# Designing a minibinder against a MerR regulator

The target is a DNA-binding transcriptional regulator of the MerR family from Actinomycetes, possibly just one domain of the protein.

Target sequence: MLIGEVARRSGVSARMLRHYDALGLVRPTGRTVGGYREYSAEDIRRIFRVESLRSLGLSLRQVARALDDPAMTPSALVGDLIRWTEERLERERELLDRLRAIDASAPEDWPGSCGSSTCSRGSPRAARHAGSRPC

The site centers on the target's helical stretch containing R8, R9 and S10, the following loop of G11, V12 and S13, and a helix face carrying I44, F48, E51 and S52. The binder has 69 residues.

Starting binder: MEFTRKEKLMALKNAMRNLPLDEAKEVFKENSRRLKEAGELDDELIAAIKKSMKGASPENREFVEKYLQ

Backbone model:
């Protein structure tokens, strides 16, 4: 199957398919006499494996390791993603705590402090209002 | 070669996740047409498609929901 039809039937652009070939993620098994890429059924199944792993949030580098490492079972992969997600959540929580501490440490701008009826502050909830989109 | 029902579903997901709206529409229409011709586009698969759109752009999701009505 030539790259154009593979792209139409897989939902992966021909540009991305050429990129997968260049990275060695998915190499077409054959080529025509004219040098056109010819994908086998196995190659197409590998394209879908790559897309499946990408849909879990893996980078192309992580996908390459997962495909080349026989110890990288689906269970091991999901475990790694959970662990990375937990680490990300922890960093996000730490950032949120720092932002809250900075907001709390600006007494001149604190809502209701020093008789400030002209609240340019409102930074906790009014900042959320200033983001007038439903977010 | 013949794509499985699962592979056709993945193609729909790939298009909505990886392609801008204009290109995604065409790939989605092609693969949904193939599913319909094979008699594979039932209520269960439609529900699976809608569930998979949670990760898609608002534009692509709106298109899919309208198209599947």
């Amino acid at each position: 199957m030539l790259i154009g039809e593979v792209a139409r039937r897989s939902g992966v652009s021909a540009r991305m398919l050429r990129h997968y070939d260049a990275l060695g993620l998915v190499r077409p098994t054959g080529r025509t006499v004219g040098g056109y890429r010819e994908y086998s059924a196995e190659d197409i199944r590998r394209i879908f494996r790559v897309e499946s792993l990408r849909s879990l949030g893996l980078s192309l580098r992580q996908v390459a390791r997962a495909l080349d490492d026989p110890a990288m079972t689906p269970s091991a992969l999901v475990g790694d993603l959970i662990r990375w997600t937990e680490e990300r959540l922890e960093r996000e929580r730490e950032l949120l705590d720092r932002l809250r501490a900075i907001d709390a440490s600006a007494p001149e701008d604190w809502p209701g402090s020093c008789g400030s009826s002209t609240c340019s502050r409102g930074s906790p909830r009014a900042a959320r209002h200033a983001g007038s989109r439903p977010c | 070669m013949e794509f499985t029902r699962k592979e056709k579903l993945m193609a729909l997901k790939n298009a909505m996740r990886n392609l801008p709206l204009d290109e995604a529409k065409e790939v989605f229409k092609e693969n949904s047409r193939r599913l319909k011709e094979a008699g594979e586009l039932d209520d269960e698969l439609i529900a699976a498609i809608k569930k998979s759109m949670k990760g898609a752009s608002p534009e692509n999701r709106e298109f899919v929901e309208k198209y599947l009505q």

The structures here are models, so every effect on binding is a prediction, not a measurement. Each design is made from, and compared with, the incumbent, the best binder up to that point. Substitutions always refer to the binder.

## 1. E7W + R17K

Both positions lie in the binder's first helix. E7 rests against target F48, while R17 only grazes target E51 and S55.

The pair is predicted to be damaging, and the starting binder remains the incumbent. The variant cannot be placed reliably on the target. Tryptophan may be too bulky beside F48, but its effect cannot be separated from that of the lysine.

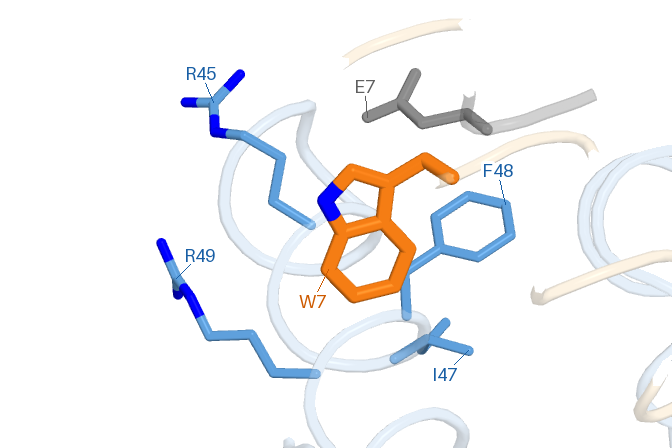
E7W overlaid near target R45, I47, F48 and R49, with the old side chain gray, the new one orange and target residues blue. Only one of the repeated predictions is pictured each time, with dashes for its possible hydrogen bonds; some don't hold up in repeat predictions, and the text doesn't count them.

## 2. L19M + R34E

L19, in the loop after the first helix, touches target S13. R34, in the second helix, lies against target R9, putting two positive charges together.

The modelled interface improves, and both substitutions are carried forward. M19 spreads across target G11, V12 and S13, and E34 forms a salt bridge with R9. Elsewhere, binder E30 gains a salt bridge with target R8, while binder M1 loses its backbone hydrogen bond to R9.

Turning repulsion into attraction probably helps, as may a flexible methionine that can follow the target's loop. This design alone cannot divide the credit.

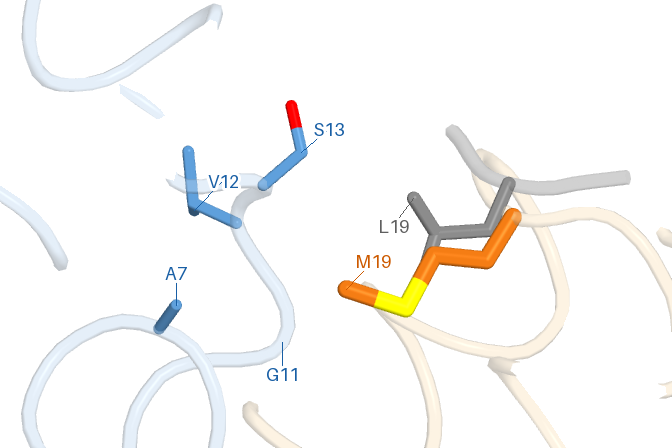
L19M beside target A7, G11, V12 and S13.

## 3. F3L + A15E

F3, in the binder's opening loop, nestles among target M1, R9, I44 and F48. A15, in the first helix, has only a glancing contact with target G11.

Predicted binding is much weaker, with no dependable binding arrangement, so the incumbent stays. Leucine may fill the largely hydrophobic patch less well than an aromatic ring, or the new charge may sit poorly near the target's loop.

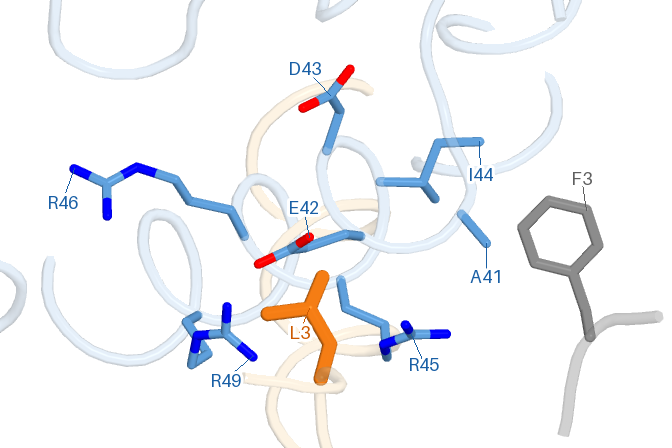
Overlay of F3L, with target A41, I44, R45 and R49 among the residues drawn.

## 4. A11Y + N14V

In the first helix, A11 sits against target S10. N14 hydrogen-bonds to the backbone of S10 and touches target G11 and E51.

The modelled interface deteriorates sharply, and the pair is dropped. No trustworthy complex emerges. Valine cannot make asparagine's side-chain hydrogen bond, and tyrosine needs far more room than alanine, so either could be responsible.

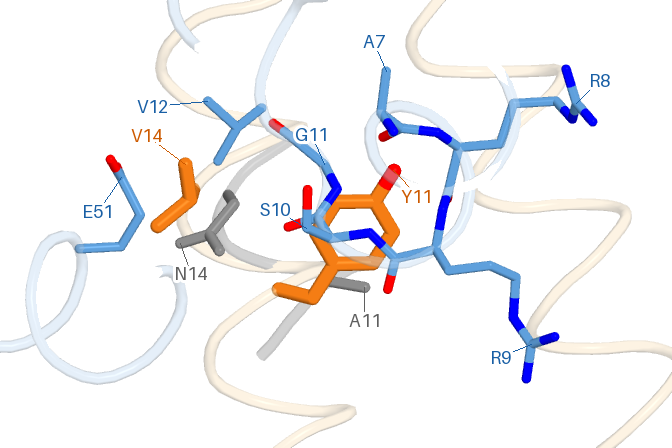
A11Y + N14V overlaid near target residues A7 through V12 and E51.

## 5. M10N + A11S

These first-helix neighbors make close contacts, M10 with target F48 and A11 with target S10.

This combination is predicted to be severely damaging and is discarded. The binder's position becomes uncertain. Both substitutions add polarity and lower helix propensity, and asparagine is probably a poor replacement for methionine against an aromatic ring.

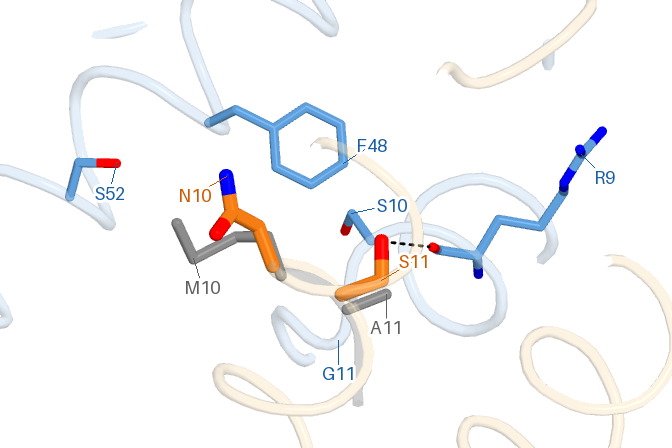
M10N + A11S with target R9, S10, G11, F48 and S52.

## 6. E34K

The incumbent's E34 forms a salt bridge with target R9.

With lysine there, predicted binding is far weaker, and glutamate stays. The model finds no convincing placement. Because the substitution comes alone, the loss belongs to position 34, most likely because a positive charge again faces R9.

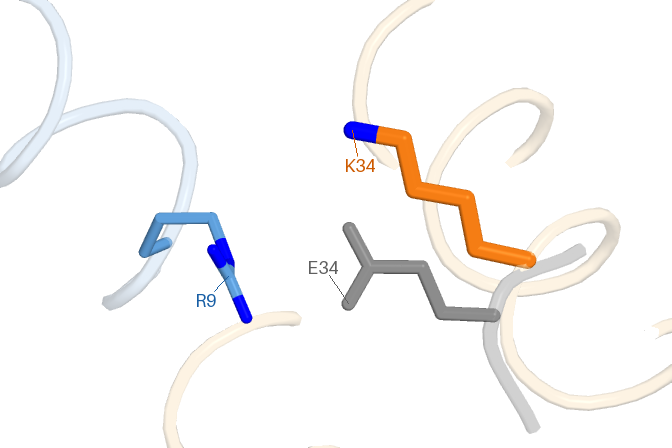
E34K overlaid beside target R9.

## 7. V27A + S32A

Both residues are in the second helix. V27 leans on target R8, whereas S32 has no consistent contact with the target.

The modelled interface improves greatly, making this the new incumbent. A27 still touches R8, and A32 stays out of the interface. Binder M10 now also reaches target E51 and S52, and binder E30 lies against target R9, though binder N14 loses touch with E51.

A smaller residue at 27 may let the helix settle better against the target. Alanine also favors helices more than valine or serine does, so either substitution could help by steadying the fold.

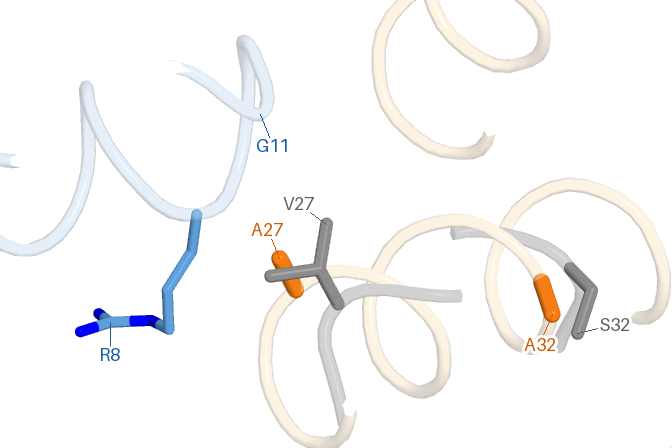
V27A + S32A with target R8 and G11.

## 8. E34R

E34 is still paired with target R9. This substitution restores the starting arginine while keeping the other accepted changes.

The reversal is predicted to be strongly damaging and is not kept. The binder adopts a different pose, in which R34 merely brushes target I82. Repulsion from R9 plausibly disfavors the earlier arrangement, which suggests that R34E contributed to the gain in design 2.

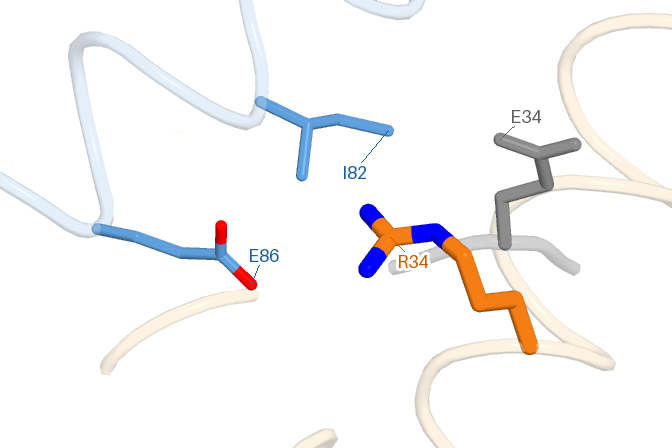
Overlay of E34R with target I82 and E86.

## 9. F3L + E34R

F3 contacts target M1, R9, I44 and F48, and E34 supplies the salt bridge to R9.

Predicted binding again falls a long way below the incumbent's, and no reliable complex is obtained. E34R causes a large loss by itself, so this result says little about leucine at position 3.

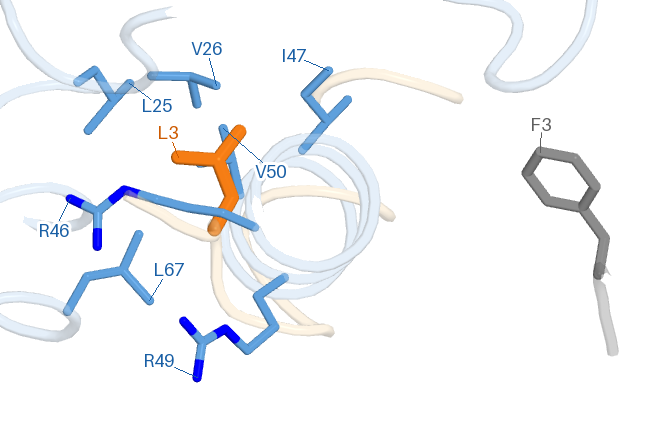
Overlay of F3L, with target L25, V26, I47 and V50 among the residues drawn.

## 10. E30V + N31S

E30, in the second helix, forms a salt bridge with target R8 and lies along R9, although it is also near the negative charge of target E5. N31 hydrogen-bonds to the backbone of R8.

The modelled interface deteriorates badly, leaving the incumbent in place. The variant has no well-defined docking position. Valine removes the charge that pairs with R8, and serine may be too short to reach the backbone. Any relief from the repulsion with E5 is apparently outweighed.

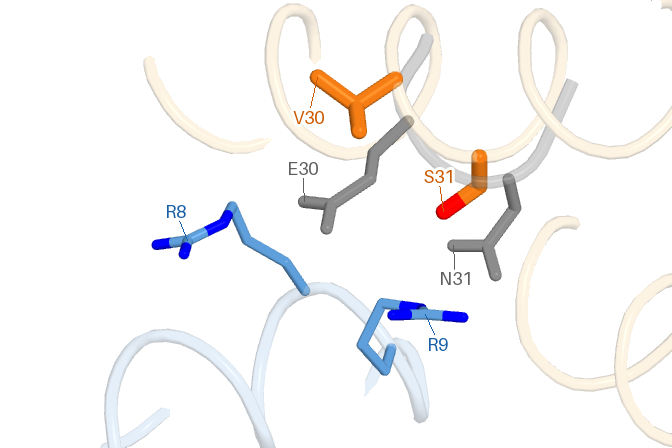
E30V + N31S overlaid beside target R8 and R9.

## 11. M19L + A27I

M19 covers target G11, V12 and S13, while A27 meets target R8.

Together the substitutions are predicted to be highly damaging, and neither is retained. L19 only skims G11 and S13, and I27 touches both R8 and G11. Binder E30 no longer lies against R9, and binder N31 loses its hydrogen bond to the R8 backbone.

Isoleucine may prop the second helix away from the target, which would fit the earlier gain when valine gave way to alanine. Leucine's poorer coverage of the loop could also contribute.

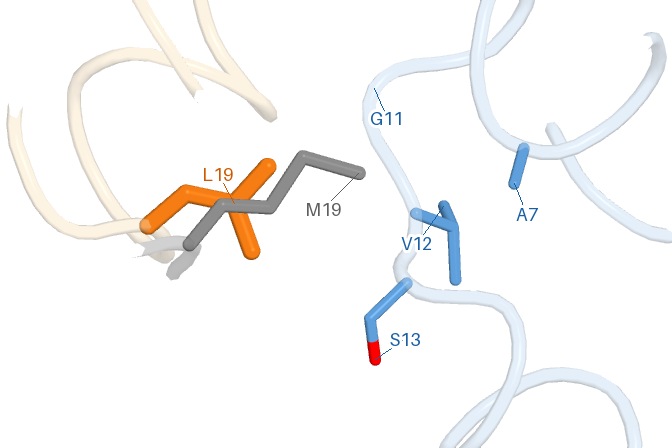
M19L beside target A7, G11, V12 and S13.

## 12. M16I

M16 belongs to the first helix and makes no lasting contact with the target.

The substitution is predicted to be advantageous and joins the incumbent. I16 does not engage the target either, but binder M19 now reaches target A7, and binder E26 rests against target R8. The effect is presumably indirect, perhaps through a shift in the binder's internal packing.

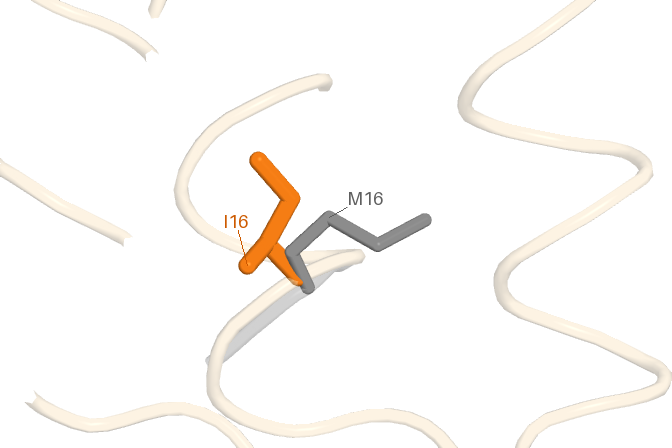
M16I, with no target residue near enough to be drawn.

## 13. F3L + E7Y

F3 occupies the patch formed by target M1, R9, I44 and F48. E7 also touches F48.

Predicted binding is weaker, so the incumbent is unchanged. Y7 keeps the contact with F48, but L3 no longer engages the target consistently, and binder E30 loses its close packing with R9. Leucine appears unable to stand in for the ring, although F3L is never tested alone and the tyrosine may share the blame.

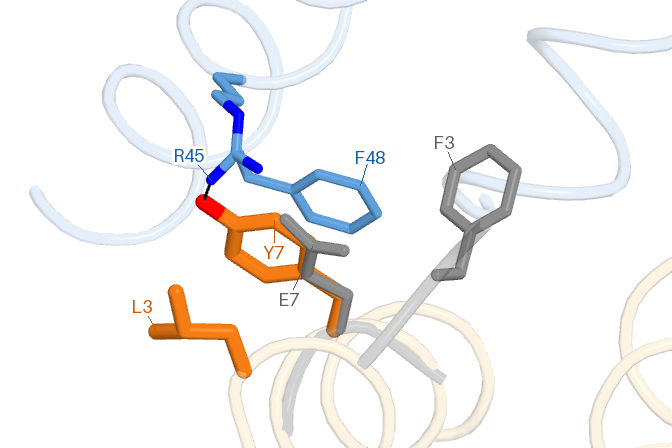
Overlay of F3L + E7Y with target R45 and F48.

## 14. M19F

In the incumbent, M19 lies across target A7, G11 and V12.

The modelled interface deteriorates, and methionine is retained. F19 touches G11, V12 and S13 but misses A7. A rigid ring probably follows this surface less well than a flexible, unbranched chain, an idea that also fits the limited contacts of branched leucine.

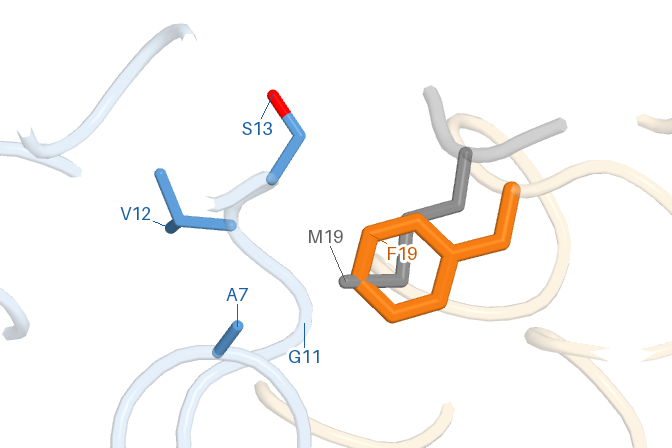
M19F beside target A7, G11, V12 and S13.

## 15. E34R

E34 keeps its salt bridge with target R9 in the incumbent, which now includes I16.

Arginine is predicted to be very damaging here too, and is rejected. The binder cannot be positioned with any certainty. The gain from M16I evidently does not offset the likely repulsion from R9.

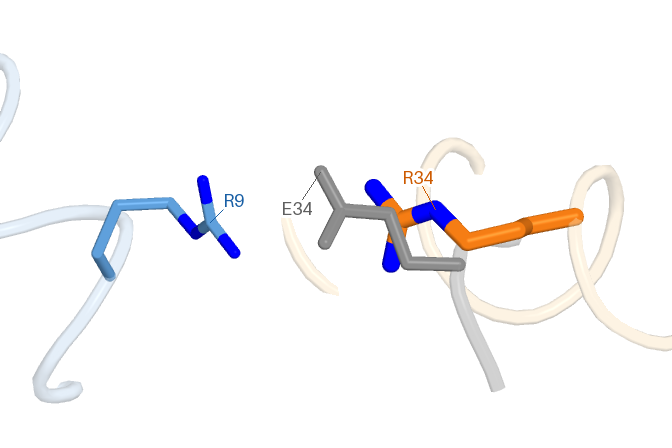
E34R overlaid beside target R9.

## 16. N31F

N31 makes a hydrogen bond from the second helix to the backbone of target R8.

Predicted binding becomes much weaker, so asparagine stays. The model yields no credible complex. Phenylalanine cannot supply that hydrogen bond, and its bulk probably crowds the target's backbone.

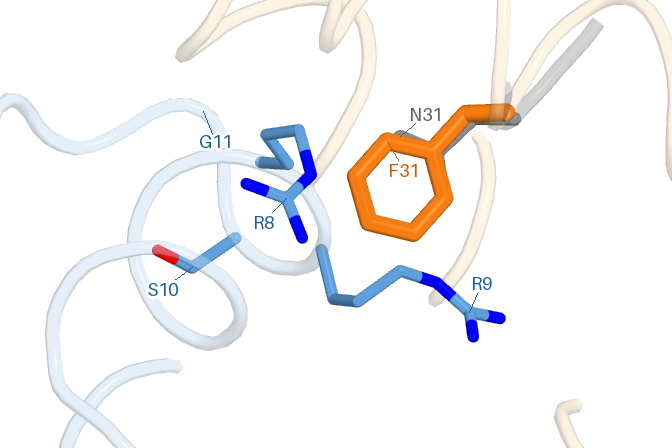
N31F overlaid near target R8, R9, S10 and G11.

## What the predictions favor

The best binder is design 12, which carries M16I + L19M + V27A + S32A + R34E. Its interface is modelled with confidence, and its predicted binding is much stronger than that of the starting binder.

Final binder: MEFTRKEKLMALKNAIRNMPLDEAKEAFKENARELKEAGELDDELIAAIKKSMKGASPENREFVEKYLQ

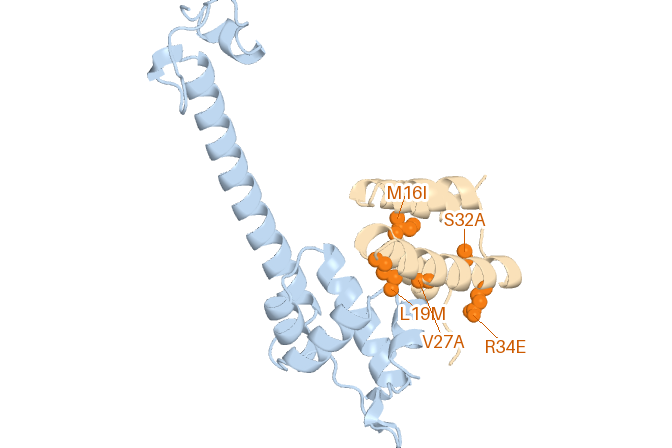
The final complex, with the target pale blue, the binder pale orange and the side chains that differ from the start shown as orange spheres.

The predictions favor an acidic second helix facing the target's arginines. In the final model, binder E30 forms salt bridges with target R8 and R9, and binder E34 pairs with R9. Avoiding positive charge at position 34 is the best-supported lesson.

Around the target's R8 to S13 stretch, close fit seems to matter. The favored binder has asparagines at 14 and 31 for backbone hydrogen bonds, small alanines at 11 and 27, and a flexible methionine at 19. Phenylalanine at 19 or 31 is disfavored even as a lone substitution.

On the target's hydrophobic patch around I44 and F48, the models favor keeping binder F3 and M10, with E7 alongside rather than an aromatic residue. That evidence, like the evidence for positions 11, 14, 27 and 30, comes from paired substitutions and is less certain. Away from the interface, isoleucine at 16 is favored, and alanine at 32 may help.

Overall, the predictions argue against adding bulk where the binder meets the target's backbone, adding polarity at position 10, or placing a positive charge opposite target R9.